A nanobody against a Pyrobaculum exosome subunit

The binder covers a patch on an exosome subunit from Pyrobaculum made up of a beta strand, the loop leading into it, part of a neighboring strand and one side of a helix. Much of this surface is hydrophobic, with a few charged side chains among the nonpolar ones. All structures here are models, and every effect on binding is a computed estimate that no experiment has tested.

The target sequence is: MRCRYVEISVIIHATESLERVLEALRNFFGPLPIVVEVYEGHHGNPIYLATSYVEDCDGLLDKLCAAFSREVPASRGEGEGLYYLRLDKQALARGQVRAVDHDDVVRLKIRTKGDLCTG

The starting nanobody sequence is: QVQLVESGGGLVQAGDSLRLSCAASGRTFSISDVAWFRQAPGKEREFVAAIPWSSRFTYYADSVRGRFTISKDNAKNTVNLRMNSLKSEDTAIYYCAAHVGRGDYIYLSPRFYDYWGQGTQVTVSS

Predicted structure:
């Protein structure tokens, strides 16, 4: 397999719809094993952390590569095949995939065998 | 309107194995996932393990990962927790809980679970 794993994480604030953000992840990435945690924010409000770890992930890579015309603007990590990508959470909720460098994001850590996109 | 009944608890020795069962009845088509929680005397209820109704993946608390296995018997509408290498720290009342909703998600907080069983006692002596 080209894709070794993808880790996906997103912080969802009390002012946001938990359901809408989770649906956005599934609409773009397909079925995901999502685990939802909740903890108390500074003012007692709930803050949700949704995480997913996927090892059967060639399909996920293909979707990312297609969405960015095979030029995914991921940061490289140490060693070969490690990539970091931040997607605009609000754009994803609208069905759009947009790489950004601010904090309101879905975070991806991607481990591949070789380059992120081939061909 | 989901009913959950746990069974299989008991008194065992450290190192032993035990199998808990959670039988679901009623409107089981509405269940999105089932989790096991446990509560030791004087402590808060804590997450143990969960499985979505689809059975597509499982998730475990760090304290039990590698020792406990959660599974679902689709024919019987039961969710089982096989507990191996039991320790005295595993002594608790074990609760089965169901989340009603859509999606294939696992939730780690009791606040997400709509229906709860009565609990079954597991006691591990040294």
């Amino acid at each position: 397999m080209r894709c070794r794993y993808v880790e996906i994480s997103v912080i969802i604030h009390a002012t946001e719809s938990l359901e809408r953000v989770l649906e956005a992840l599934r609409n773009f990435f397909g079925p995901l094993p999502i685990v939802v945690e909740v903890y108390e924010g500074h003012h007692g409000n709930p803050i949700y952390l949704a995480t997913s770890y996927v090892e059967d992930c060639d399909g996920l890579l293909d979707k990312l590569c297609a969405a960015f015309s095979r030029e995914v603007p991921a940061s490289r990590g140490e060693g070969e095949g490690l990539y970091y990508l931040r997607l605009d959470k609000q754009a994803l909720a609208r069905g759009q995939v947009r790489a950004v460098d601010h904090d309101d994001v879905v975070r991806l850590k991607i481990r591949t065998k070789g380059d992120l996109c081939t061909g | 309107q989901v009913q959950l009944v746990e069974s299989g608890g008991g008194l065992v020795q450290a190192g032993d194995s035990l199998r808990l069962s959670c039988a679901a009845s009623g409107r089981t088509f509405s269940i999105s996932d089932v989790a096991w929680f446990r509560q030791a005397p004087g402590k808060e209820r804590e997450f143990v393990a969960a499985i979505p109704w689809s059975s597509r993946f499982t998730y475990y608390a760090d304290s039990v990962r590698g020792r406990f296995t959660i599974s679902k018997d689709n024919a019987k509408n039961t969710v089982n927790l096989r507990m191996n290498s039991l320790k005295s720290e595993d002594t608790a009342i074990y609760y089965c809980a169901a989340h009603v909703g859509r999606g294939d998600y696992i939730y780690l907080s009791p606040r997400f679970y709509d229906y709860w069983g009565q609990g079954t006692q597991v006691t591990v002596s040294s």

Residues are numbered sequentially along each chain, without an antibody numbering scheme. In the starting model, the binder's CDR3 pairs with the target strand through backbone hydrogen bonds, from I106 to target I34 and V36, and from L108 to target V36. Binder Y105 lies against the helix, R111 and F112 meet target V38, and F57 and Y59 in CDR2 rest on target P33 and V35. Each candidate is made from the running best and compared with it. Changes are always in the binder.

We begin with F57R in CDR2, where the phenylalanine lies against target P33. Following this change, predicted binding is greatly reduced. The model cannot place the binder with confidence, so there are no new contacts to read. An aromatic face suits a proline ring, and a flexible, charged arginine is probably a poor substitute.

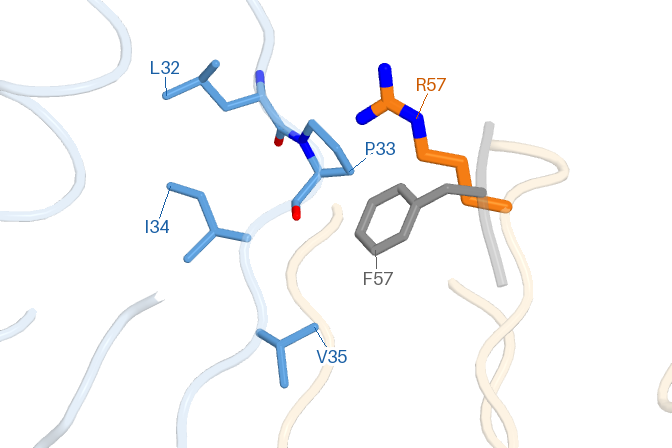
F57R is shown near target L32, P33, I34 and V35, with the old side chain gray, the new one orange and the target's residues blue. Dashes in these pictures mark polar contacts in a single prediction; the text follows the consensus of the predictions, so the two can differ.

F57L replaces the same ring on target P33 with an aliphatic side chain. Carrying it, the binder is predicted to bind far worse than the running best, again without a dependable pose. Since leucine and arginine both fall short, the position seems to need the broad, flat ring, and hydrophobicity alone is not enough.

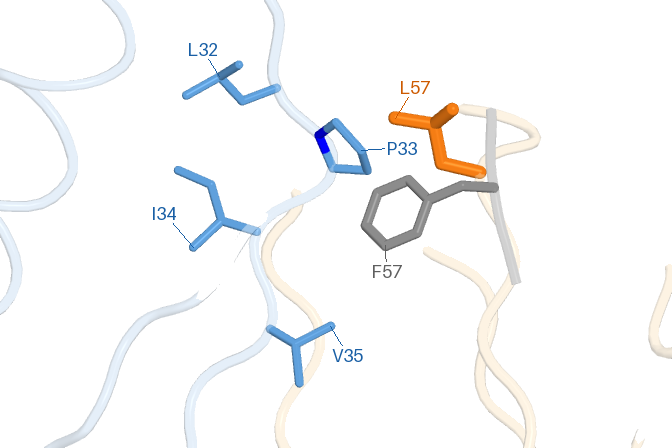
F57L is shown with target L32, P33, I34 and V35.

R102K changes a CDR3 arginine that has no lasting contact with the target. The prediction is an improvement on the running best. The lysine keeps the positive charge and also makes no lasting contact, so the interface does not explain the gain. R102K is carried forward.

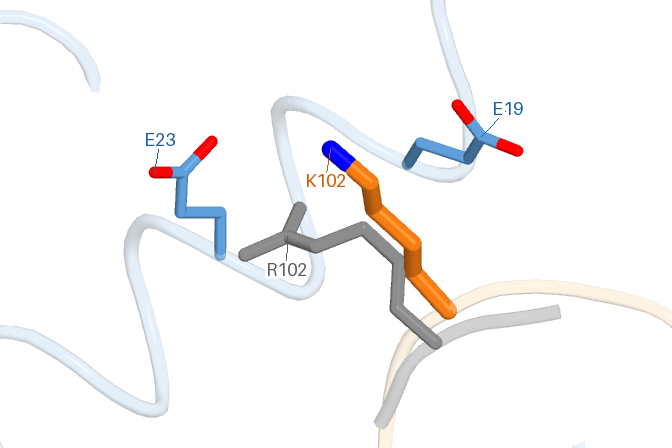
R102K is shown with target E19 and E23.

Y107F/S109Y alters two CDR3 residues: Y107 rests on target V36, and S109 only grazes target V38. Following these changes, modeled binding is much weaker, and no reliable pose emerges. The lost hydroxyl at 107 may matter, or the large ring at 109 may crowd the interface, but this candidate cannot separate the two.

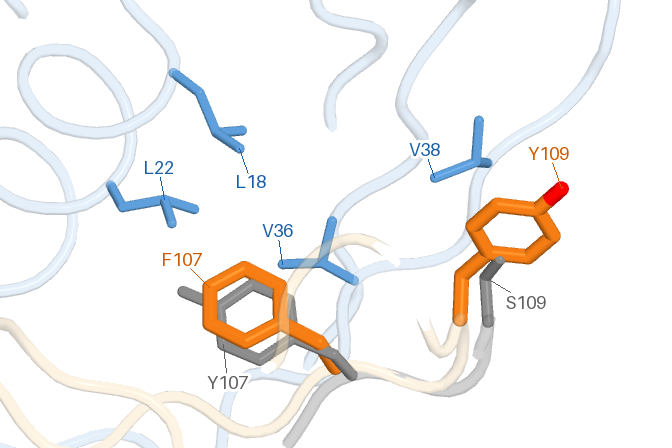
Y107F/S109Y is shown with target L18, L22, V36 and V38.

L108T lies in the paired stretch of CDR3, where the leucine touches target V35 and E37 and its backbone bonds to target V36. With threonine, the binder is expected to bind far worse than the running best. The pose shifts, and T108 has no persistent contact with the target. Shorter and more polar, threonine probably cannot cover the valine and the nonpolar stem of the glutamate as leucine does.

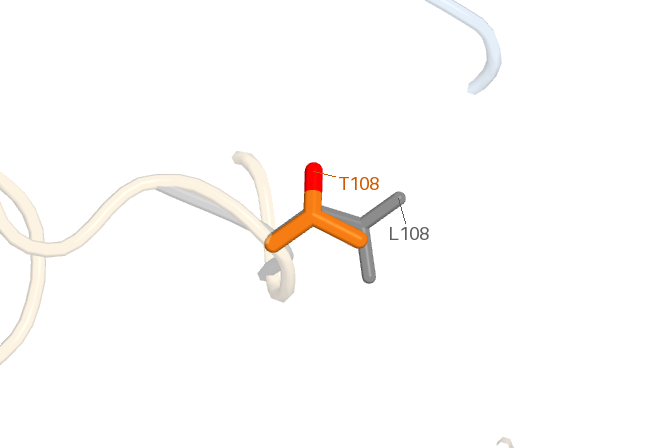
L108T is shown with the earlier binder laid onto the new pose and no target residue close enough to draw.

Y59L/L108I changes two residues that share target V35, with L108 also meeting target E37 and V36. The computed result is a large regression from the running best, with the binder's placement uncertain. Isoleucine, like threonine, branches right beside the backbone, which may fit this site badly. Losing the tyrosine ring could equally be responsible.

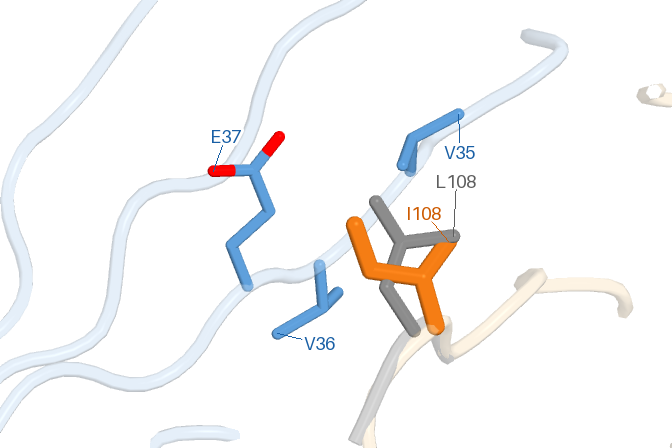
L108I is shown with target V35, V36 and E37.

D104G/I106L returns to CDR3. D104 just brushes target L32, while I106 holds target I34 and V36 through backbone hydrogen bonds. Following these changes, predicted binding is enhanced. L106 keeps those bonds and adds packing against target P33, I34 and V35, while G104 lightly touches target R26. Elsewhere, binder F57 now reaches target P31 and L32, and the backbone of binder G103 bonds to target R26. Leucine's shape may fit the strand better, and glycine may let the loop settle, though neither can be credited alone. Both join R102K in the running best.

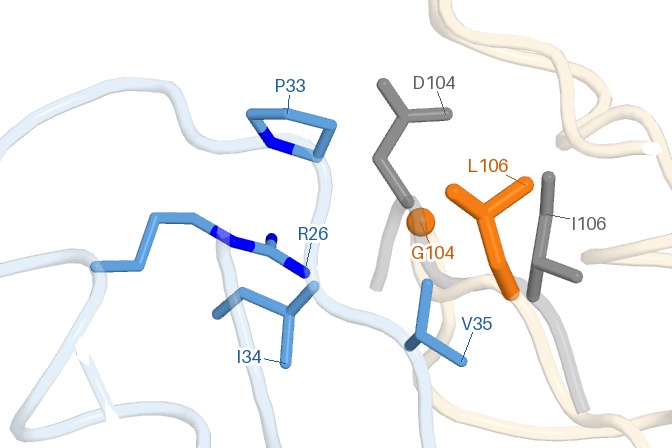
D104G/I106L is shown with target R26, P33, I34 and V35.

P52L replaces a CDR2 proline that makes no sustained contact with the target. Carrying it, the binder is predicted to bind much worse than the running best. The leucine makes none either. Binder S109 gains contact with target V38, but F57 loses target P31 and L32, and L106 loses target P33. The rigid proline probably shapes CDR2 so that F57 can lie along the target's loop.

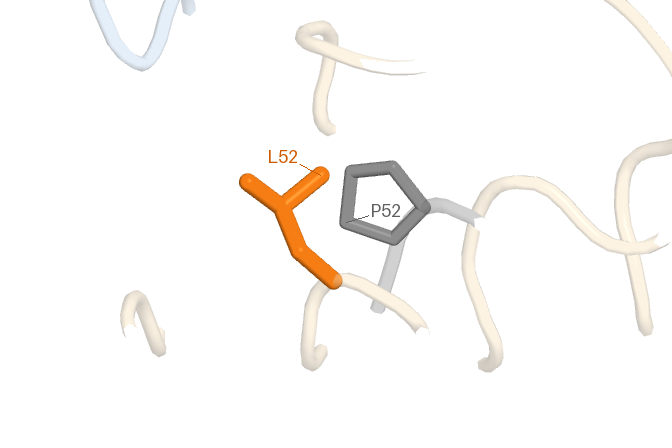
P52L is shown with no target residue close enough to draw.

G103K/Y105L involves the residues facing the helix. The G103 backbone bonds to target R26, while Y105 lies against target L22, R26 and I34 and has its own hydrogen bond to R26. The prediction is a steep regression from the running best, with no trustworthy pose. Leucine lacks tyrosine's ring and hydroxyl, and lysine restricts the backbone while bringing positive charge near an arginine. Either could account for the loss.

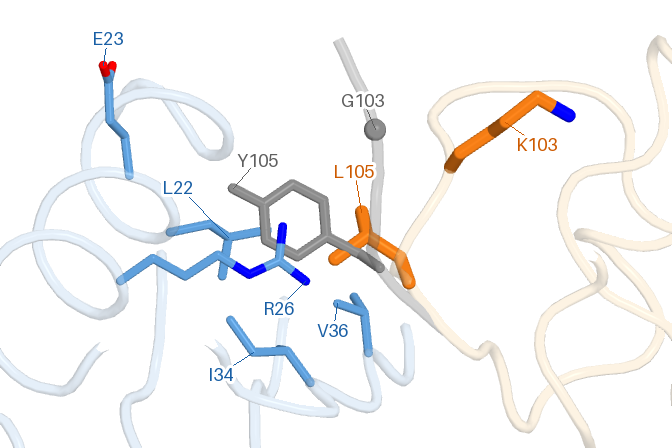
G103K/Y105L is shown with target L22, E23, R26, I34 and V36.

G103D changes only the glycine whose backbone bonds to target R26. Following it, computed binding is sharply reduced. The bond survives, but binder F57 loses target P31, and L106 loses its packing on target P33 and I34. An acid might seem a natural partner for arginine, yet the loop probably depends on glycine's small size and backbone freedom. That reading also fits the candidate with lysine here.

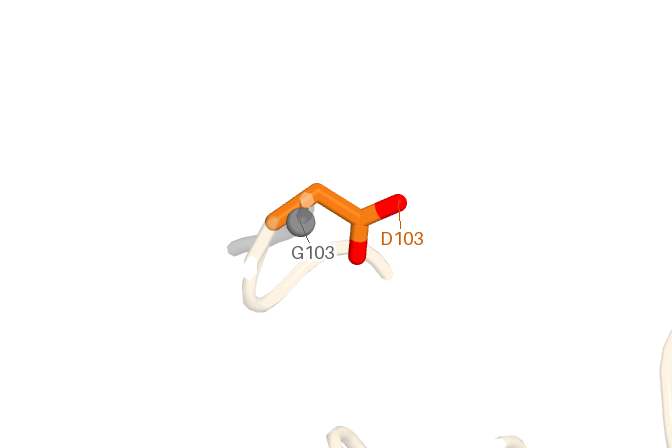
G103D is shown with no target residue near enough to appear.

L108T is now made with D104G/I106L in place, the leucine still touching target V35 and E37 and bonding to V36. This binder is expected to bind far worse than the running best, and it has no well-defined pose. The added packing at 106 apparently cannot make up for a smaller, polar residue at 108.

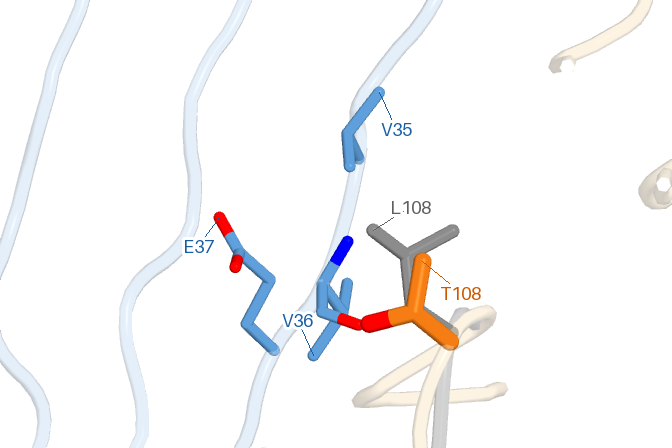
L108T is shown with target V35, V36 and E37, the variant laid onto the earlier design's pose.

F112N replaces a CDR3 ring that at this stage sits against target L18, V36, V38 and Y48. The modeled result is a regression from the running best. Asparagine only skims target L18, V38 and Y48, although binder S109 picks up contact with V38. A small amide likely leaves this hydrophobic patch poorly covered.

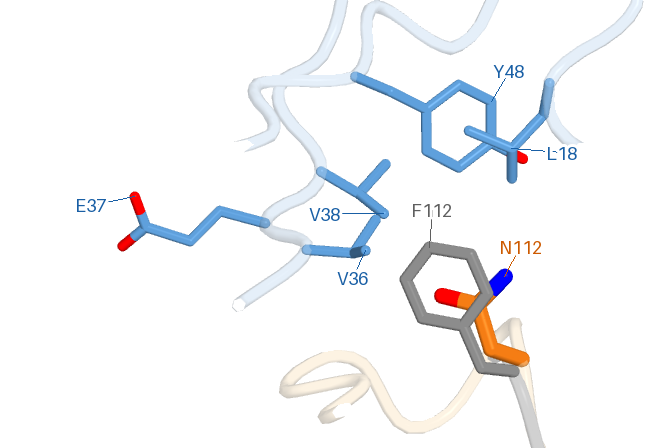
F112N is shown with target L18, V36, E37, V38 and Y48.

L106Y changes the leucine that lies across target P33, I34 and V35 and bonds through its backbone to I34 and V36. Following this change, predicted binding is greatly reduced, and the model finds no convincing placement. Both isoleucine and leucine allow the strand pairing, so tyrosine is probably too bulky for the space beside it.

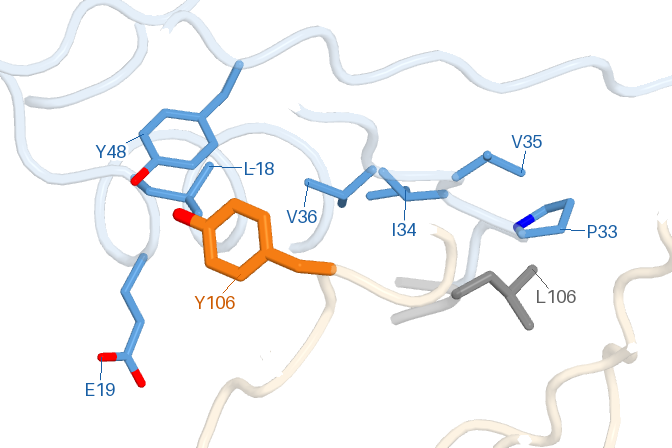
L106Y is shown with target L18, E19, P33, I34, V35, V36 and Y48, the variant laid onto the earlier design's pose.

H99N sits near the start of CDR3, where the histidine has no regular contact with the target. Carrying it, the binder is predicted to bind better than the running best. The asparagine also stays off the target, while binder F112 gains target E37 and loses L18. A small adjustment of the loop is possible, but these contacts give no clear reason for the gain. H99N is carried forward.

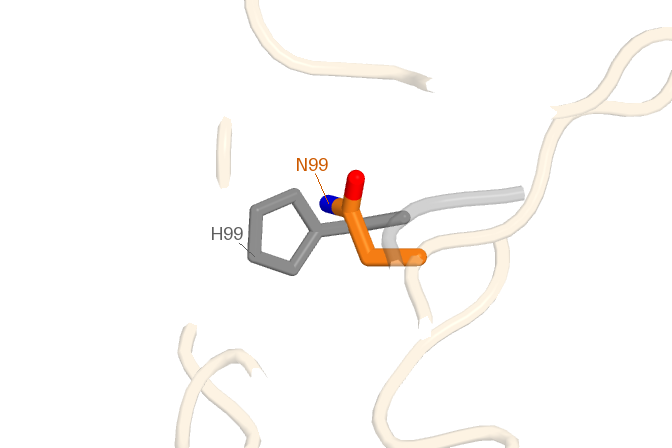
H99N is shown with no target residue close enough to draw.

L108T is next combined with H99N, once more replacing the leucine that meets target V35, V36 and E37. The prediction is a large regression from the running best, without a reliable pose. The same result in each background suggests that the site itself calls for leucine's reach and nonpolar tip.

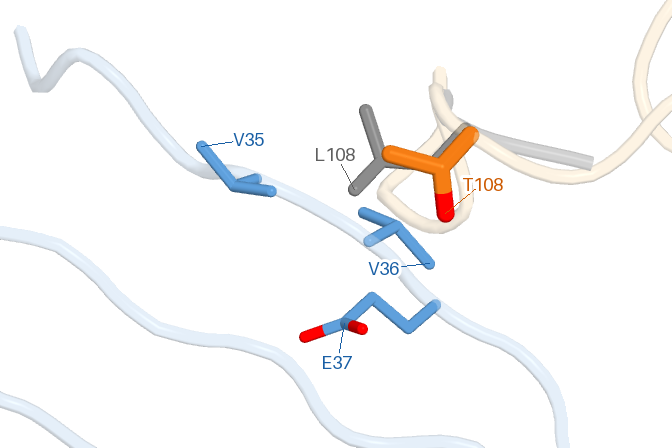
L108T is shown beside target V35, V36 and E37, with the variant overlaid on the earlier design's pose.

P52L is also made with H99N in place, and the proline still has no sustained target contact. Following the change, modeled binding is much weaker. L52 stays off the target, and although binder F57 gains target V35, it again loses P31 and L32, while L106 loses target P33. The repeated losses support an indirect, structural role for the proline.

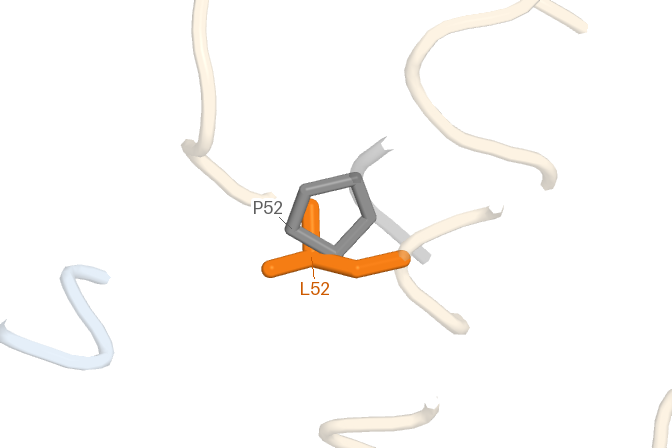
P52L is shown with no target residue near enough to appear.

The best design overall carries H99N/R102K/D104G/I106L. It is predicted to bind far better than the starting nanobody, and its interface is modeled with confidence.

Its sequence is: QVQLVESGGGLVQAGDSLRLSCAASGRTFSISDVAWFRQAPGKEREFVAAIPWSSRFTYYADSVRGRFTISKDNAKNTVNLRMNSLKSEDTAIYYCAANVGKGGYLYLSPRFYDYWGQGTQVTVSS

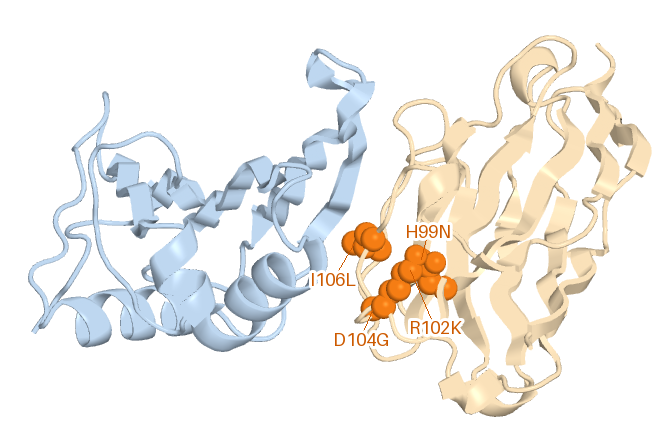
The final complex is shown with the target pale blue, the binder pale orange and the side chains that differ from the start as orange spheres.

For this target, the predictions favor a CDR3 that pairs its backbone with target I34 and V36, with leucines at binder positions 106 and 108 covering the strand. Around that core they favor aromatic rings: F57 on target P31 to P33, and F112 on the patch around target V38 and Y48. Binder Y59 on target V35, Y105 on target L22, R26 and I34, and Y107 on target V36 also carry the interface, though none is changed in isolation, and R111 on target V38 is untested.

The models also favor keeping P52 and G103, probably for loop shape, along with N99 and K102, whose benefit is unexplained, and G104, which is supported only together with L106. They argue against arginine or leucine at 57, leucine at 52, an acid at 103, a bulky ring at 106, and small polar side chains at 108 or 112.